Interviewer: What is the target, and where does the binder sit?

Designer: It is the catalytic subunit of molybdopterin synthase from Rheinheimera. A helical, 79-residue minibinder lies across a site made of helices, strands and loops. All structures and binding outcomes here are computed predictions, not measurements.

Interviewer: The target sequence is: MPSAPADYQLICRIQHDDFSLEQEYQALLRPDCGAVVLFSGLVREQFQAEPADSLQALELEHYPGMTERAITAIAEQAATRFNVRTITVIHRVGLLSTGAQIVLVGVASAHRADAFSACELIMDFLKNQVPIWKKAHFHSQAQWVDAKATDQAAAARWVQENTL

The starting binder, our first working design, is: QSAIERFIARVQRIADQTPGDSESRQIMLALIRKMKELLPDTQSPSARNRRGALAQLRRTRAFTMRFLREYLEEQRAAQ

The predicted pose of the binder on its target:
């Protein structure tokens, strides 16, 4: 049975600039929370036909206001299903080089199961339901980033359960 | 005219009927622009770029449909 939403704090930022994992970790610490989960998504090294044609940058575009509302709705779904106190979602946009931080999802909760589950739900939905467009720039050409079937299946499991 | 082009035209018609200074109209126009940007790349000679463009176009269309449903529900509730 889903619990009633508790008071929770959402920190949602869409930004070009990098962010500090240490600062965001410290911002998540609360006396009444025994668990903090952080997930960091990074630009992974990729190659085209040959190793010399490596990924130069991942380009991310959003529409201000619209993207933040979509992320807020996802956080509310997580807070409805799981007993969490703080959710942080920071997503970068613009040109990001290989190895750069893309996204941070942080969750603080009294117990670890809520933090793990909320973080996983948030990431699964971010990949499929948030209007952020991705283009990969290689030496030879730019390419729109494909969706993976596993990403669709991961998001669908939360919807098909009808737990909200 | 393809199915996606018909969908874009439908969103344009809804935007045309939406007050000109509203945030909702501006969001519709931005989504239309993005879908038009993606559309040529669904015919890219690169198979990976074609798949990526199709995937992002489908996601954009799905988000646009969800946005329009919520917008229309809000309009009915305001009456």
């Amino acid at each position: 049975m889903p619990s009633a939403p508790a008071d929770y704090q959402l920190i949602c930022r869409i930004q070009h600039d990098d962010f500090s994992l240490e600062q965001e970790y410290q911002a998540l610490l609360r006396p009444d929370c025994g668990a903090v989960v952080l997930f960091s998504g990074l630009v992974r090294e990729q190659f085209q036909a040959e190793p010399a044609d490596s990924l130069q940058a991942l380009e991310l575009e959003h529409y201000p206001g619209m993207t933040e509302r979509a992320i807020t709705a996802i956080a509310e779904q997580a807070a409805t299903r799981f007993n969490v106190r703080t959710i942080t979602v920071i997503h970068r946009v613009g040109l990001l080089s290989t190895g750069a931080q893309i996204v941070l999802v942080g969750v603080a909760s009294a117990h670890r199961a809520d933090a793990f589950s909320a973080c996983e739900l948030i990431m699964d939905f971010l990949k499929n339901q948030v209007p952020i467009w991705k283009k990969a720039h290689f030496h030879s050409q730019a390419q729109w980033v494909d969706a993976k079937a596993t990403d669709q299946a991961a998001a669908a499991r939360w919807v098909q359960e009808n737990t909200l | 005219q393809s199915a996606i082009e018909r969908f874009i035209a439908r969103v344009q018609r809804i935007a045309d009927q939406t007050p000109g200074d509203s945030e909702s109209r501006q969001i519709m126009l931005a989504l239309i622009r993005k879908m038009k940007e993606l559309l040529p790349d669904t015919q890219s000679p690169s198979a990976r770029n074609r798949r990526g463009a199709l995937a992002q176009l489908r996601r954009t269309r799905a988000f646009t449909m969800r946005f329009l449903r919520e917008y229309l529900e809000e309009q009915r509730a305001a009456q």

What is your verdict on the opening mutations, E37M and S46T: help, hindrance or neither?

Designer: A large predicted hindrance. Binder E37, in helix 2, rests against target W144 near the like-charged E61, while binder loop residue S46 grazes target Q141 and Q143. Removing a repulsion sounds attractive, but no reliable complex emerges, leaving the cause unclear.

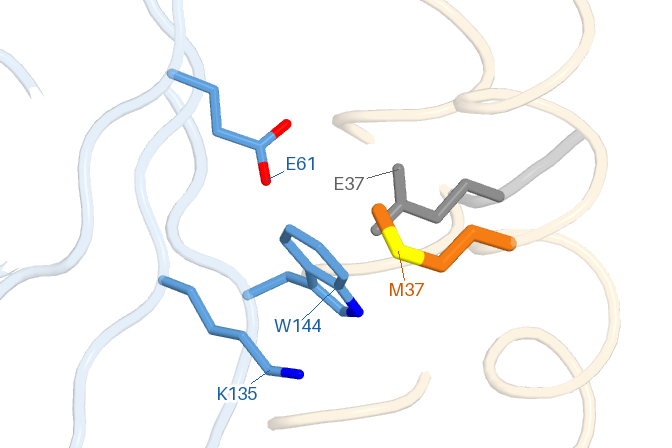
E37M beside target E61, K135 and W144, with the old side chain gray, the new orange and target residues blue. In every panel, a dashed line is a polar contact in that particular model; only those that persist from model to model count as bonds in the text.

Interviewer: Is binding impaired by I27V, E37L and Q56N?

Designer: Yes, severely, in the prediction. Binder I27 normally touches target Y63 and M66, and binder Q56, in helix 3, hydrogen-bonds to the target backbone at K134 and V145. Shorter side chains may not reach, though the variant has no dependable placement to confirm that.

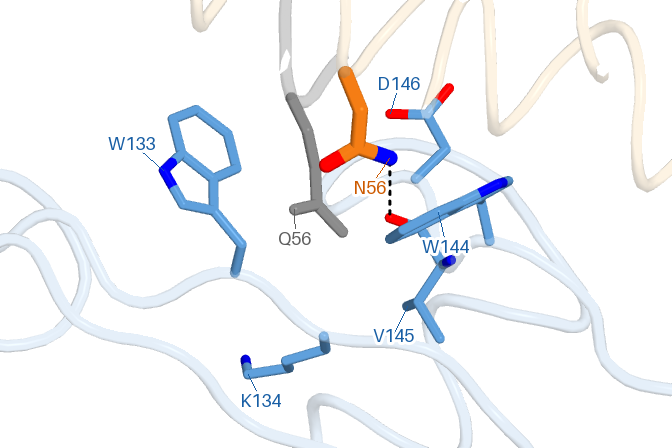
Q56N with target W133, K134 and V145.

Interviewer: Would the I27A, E37F variant bind better or worse than the working design?

Designer: Far worse, as modelled, with no convincing bound arrangement. Alanine removes most of the side chain that meets target Y63 and M66. Every hydrophobic replacement of binder E37 so far fares badly, but always alongside other mutations.

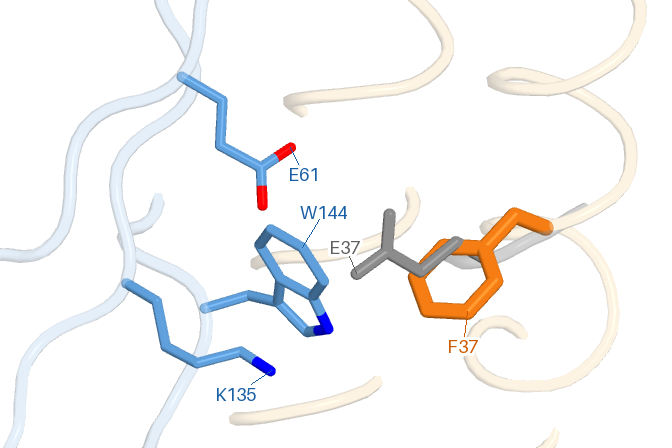
E37F with target E61, K135 and W144.

Interviewer: Following L38Q, A55E and R59K, how does the binder compare?

Designer: It is predicted to bind far worse. Binder residue 38 leaves target W144, and binder K59 lacks arginine's hydrogen bond to the target V130 backbone. Binder E55 loses alanine's contact with target D146 and A147, plausibly because the two acids repel. The starting design stays.

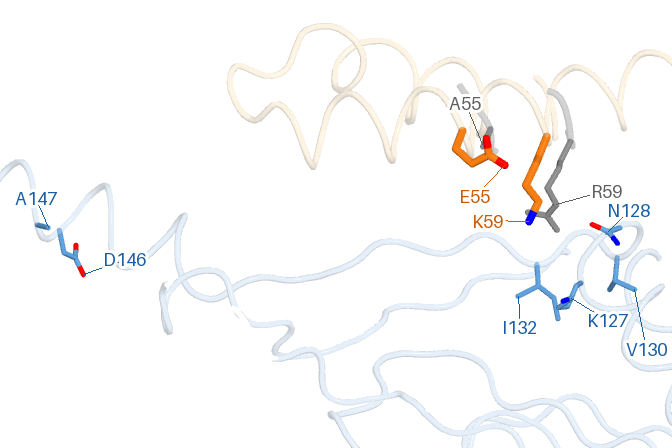
R59K and A55E with target K127, V130, D146 and A147.

Interviewer: What is the consequence of A55S with F63N?

Designer: Improvement, predicted to be large. Serine stays small while adding a hydroxyl, and binder S55 hydrogen-bonds to target D146 and the A147 backbone. Binder residue 63 trades target M66 and P131 for target Y63, which also gains a hydrogen bond from binder T60. Neither mutation is isolated, and both enter the working design.

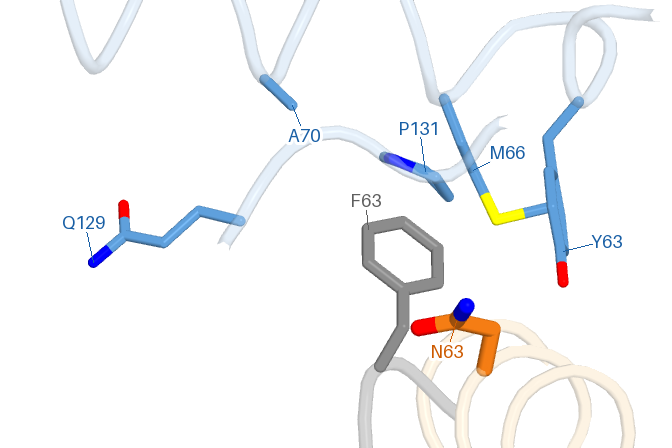
F63N with target Y63, M66 and P131.

Interviewer: Do I27A and N49R help, hinder or do neither?

Designer: They greatly hinder predicted binding. Binder A27 only brushes target P64, where isoleucine fits closely. Binder R49 bonds to target Q141 and A142, giving up asparagine's hydrogen bond to the W144 backbone. Binder D41 also loses its bond to that tryptophan, suggesting the new bonds are poor substitutes.

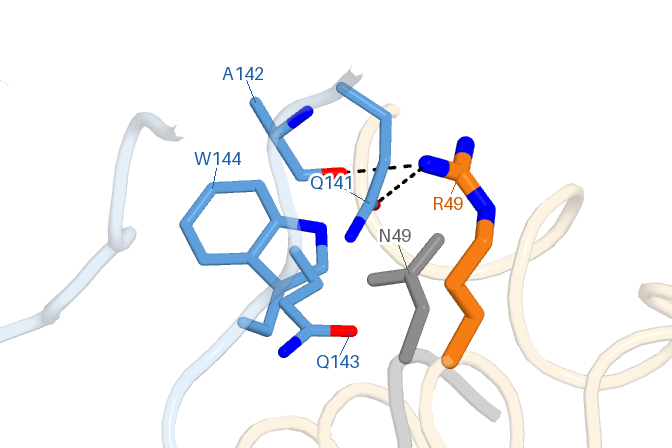
N49R with target Q141, A142, Q143 and W144.

Interviewer: Does binding suffer with R48E, G52R and T60V?

Designer: Yes, heavily, in the prediction, and no trustworthy complex emerges. Binder R48, which bonds to target Q48, has its charge reversed. Arginine may crowd target W144 to D146, where binder G52 lies close. Valine lacks the hydroxyl through which binder T60 bonds to target Y63 and W133. Any of these could matter.

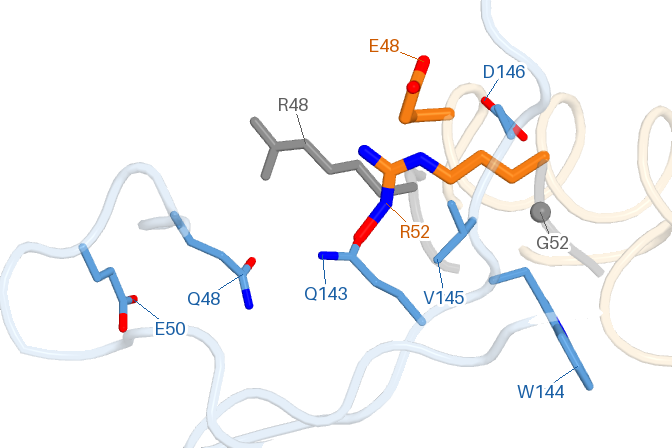
G52R and R48E with target Q48, Q143, W144 and D146.

Interviewer: Would the variant with I14V, D41G and N63F bind the target better or worse than the working design?

Designer: Much worse, by prediction. Binder position 14, in helix 1, has no lasting target contact either way, and F63 returns to target M66 and P131. Glycine removes binder D41's hydrogen bond and packing with target W144 and may loosen helix 2, making it a plausible culprit.

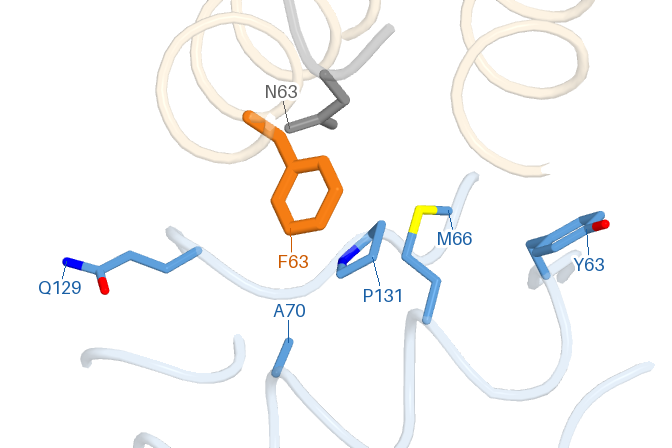
N63F with target Y63, M66 and P131.

Interviewer: After S24D and I27F, where does the binder stand against the working design?

Designer: Its predicted binding is comparable. Binder D24 forms a salt bridge with target R69, and the F27 ring spreads over target Y63, G65, M66 and R69. However, binder E37 loses a salt bridge to target K135. Gains and losses may cancel, and neither mutation is kept.

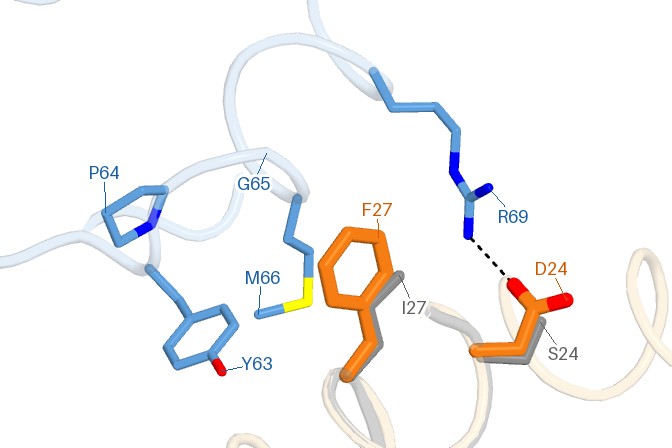
I27F and S24D with target Y63, M66 and R69, the old binder overlaid on the new pose.

Interviewer: Give me a verdict on R48G, R59Q and N63F.

Designer: Improvement, as computed. Binder F63 again covers target M66 and P131, a nonpolar surface suited to its ring, and binder I27 regains target Y63 and M66. Both binder arginines give up hydrogen bonds for only light contact, so the contacts explain the gain incompletely. All three mutations join S55 in the working design.

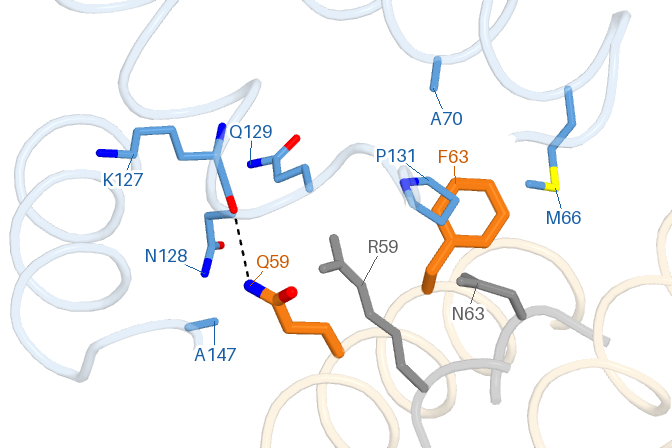
R59Q and N63F with target M66, K127, N128 and P131.

Interviewer: What is your verdict on D41F, N49Y and A53Y?

Designer: A major hindrance to modelled binding. The original binder residues all meet target W144, through hydrogen bonds or close packing. None of the aromatic replacements keeps a stable contact, and the binder shifts. The rings probably demand more room than this patch offers.

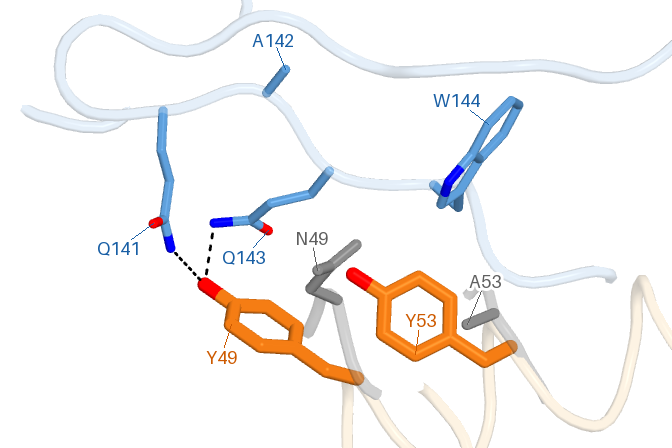
N49Y and A53Y with target Q143 and W144.

Interviewer: Do K34R, L38F and R66P impair binding?

Designer: Yes, the predicted loss is large. Binder R34 touches target E61 without lysine's salt bridge, although F38 reaches both target W133 and W144. Proline removes binder R66's bond to the target Q129 backbone and may distort helix 3. Binder S55 also loses its bond to target D146.

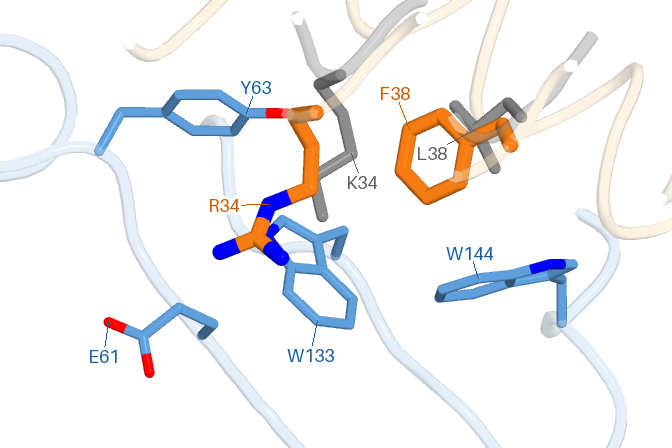
K34R and L38F with target E61, W133 and W144.

Interviewer: Would a variant with S55A and Q59M bind better or worse?

Designer: Neither; it is predicted to be about the same. Binder A55 still sits against target D146 and A147, without serine's hydrogen bonds, while M59 adds nonpolar contact with target P131. Perhaps methionine compensates, or those bonds matter less than they appear to. The working design is unchanged.

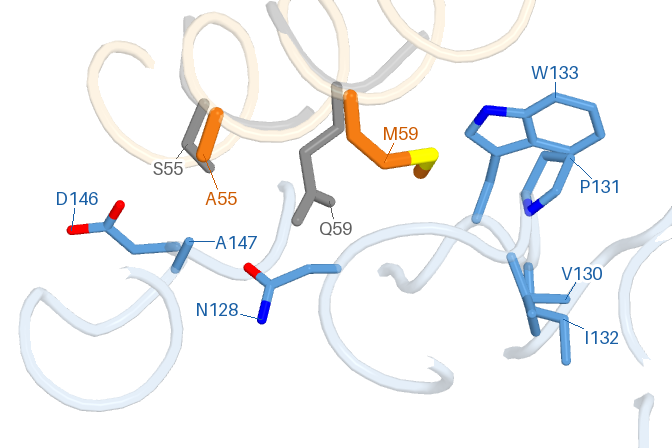
S55A and Q59M with target P131, D146 and A147.

Interviewer: Following N49E, G52E and S55R, how does binding compare?

Designer: It is expected to be far weaker, with no credible bound structure. The original binder residues lie along target Q143 to A147, with N49 and S55 bonding to its backbone. Long, charged replacements may not fit, and binder E52 could repel target D146.

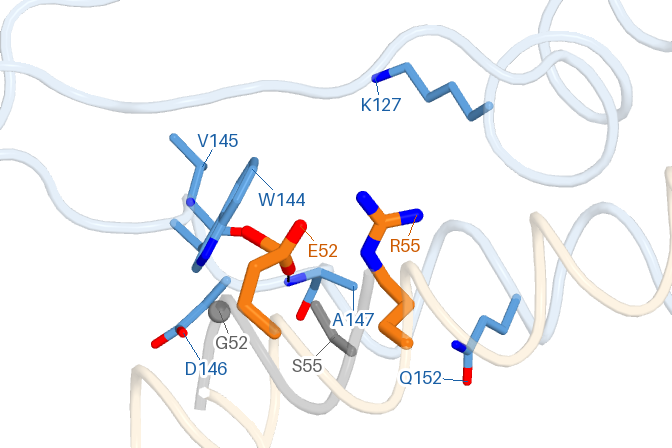
S55R and G52E with target W144, V145, D146 and A147.

Interviewer: How would you sum up E37Y with L38Q?

Designer: Decline, predicted to be steep. Binder E37 and L38 both lean on target W144, and the variant cannot be placed reliably. Both rounds containing L38Q fare badly, which suggests, without proving, that the tryptophan needs a nonpolar neighbour there.

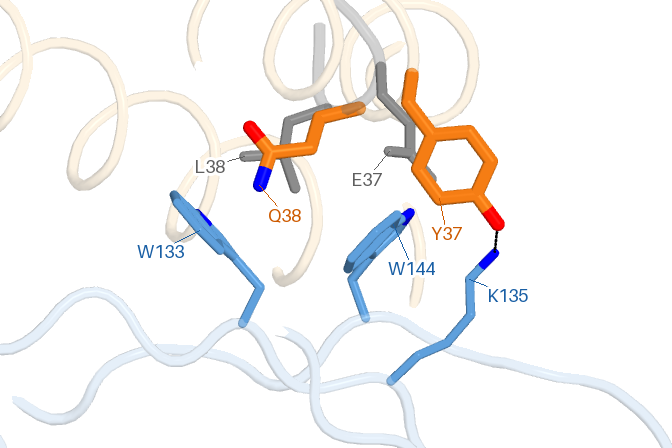
E37Y and L38Q with target W133, K135 and W144.

Interviewer: Are G48A and N49A a help, a hindrance or neither?

Designer: A hindrance, according to the prediction. Binder residue 48 skims target Q143 and W144 either way. Alanine cannot make binder N49's hydrogen bond to the target W144 backbone, and binder A53 loses contact with that residue too. N49A therefore seems the likelier cause.

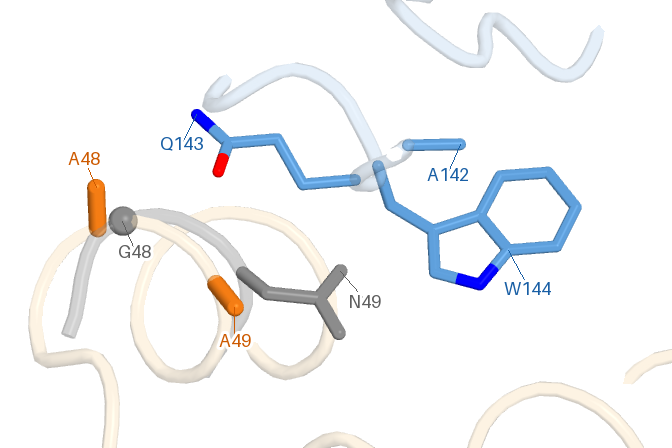
N49A and G48A with target A142, Q143 and W144.

Interviewer: Is binding impaired by Q26V and F63M?

Designer: Yes, predicted binding falls. Binder V26 loses glutamine's faint contact with target Y63. Binder M63 touches target Y63, M66 and P131, but binder I27 and A30 move from target Y63 to P64. The contacts alone do not settle why this is worse, and neither mutation is kept.

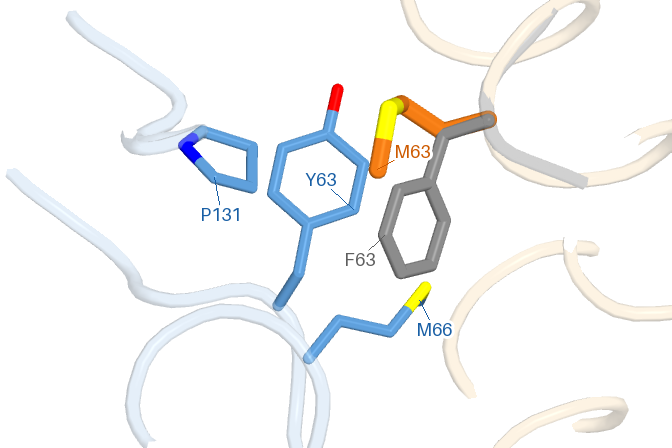
F63M with target Y63, M66 and P131, the old binder overlaid on the new pose.

Interviewer: Which design comes out best overall?

Designer: The one from round ten, carrying R48G, A55S and R59Q, with the original F63 restored. It is predicted to bind far better than the start, with a confidently modelled interface. Its sequence is: QSAIERFIARVQRIADQTPGDSESRQIMLALIRKMKELLPDTQSPSAGNRRGALSQLRQTRAFTMRFLREYLEEQRAAQ

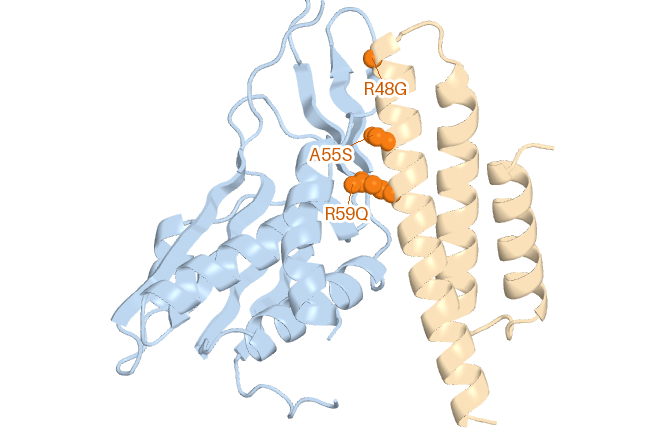
The final complex, with the target pale blue, the binder pale orange and side chains that differ from the start as orange spheres.

Interviewer: What does this target want from a binder?

Designer: Mutations always come in groups here, so individual preferences are inferences. The predictions favor a close fit around target W144: nonpolar binder L38, small A53, and hydrogen bonds from D41 and N49. They also favor keeping binder E37, despite its acidic neighbour on the target.

Along target V145 to A147, they favor small binder residues, glycine at 52 and serine at 55, though alanine at 55 does comparably when paired with M59. Binder Q56 and R66 supply hydrogen bonds to the target backbone, and T60 bonds to target W133. Hydrophobic binder I27, L31 and F63 cover the patch around target M66, while binder E23 and K34 pair with target R69 and E61.

The predictions disfavor bulky or charged replacements at binder positions 49, 52, 53 and 55, glycine at 41, proline at 66, and combinations that strip contacts from target W144.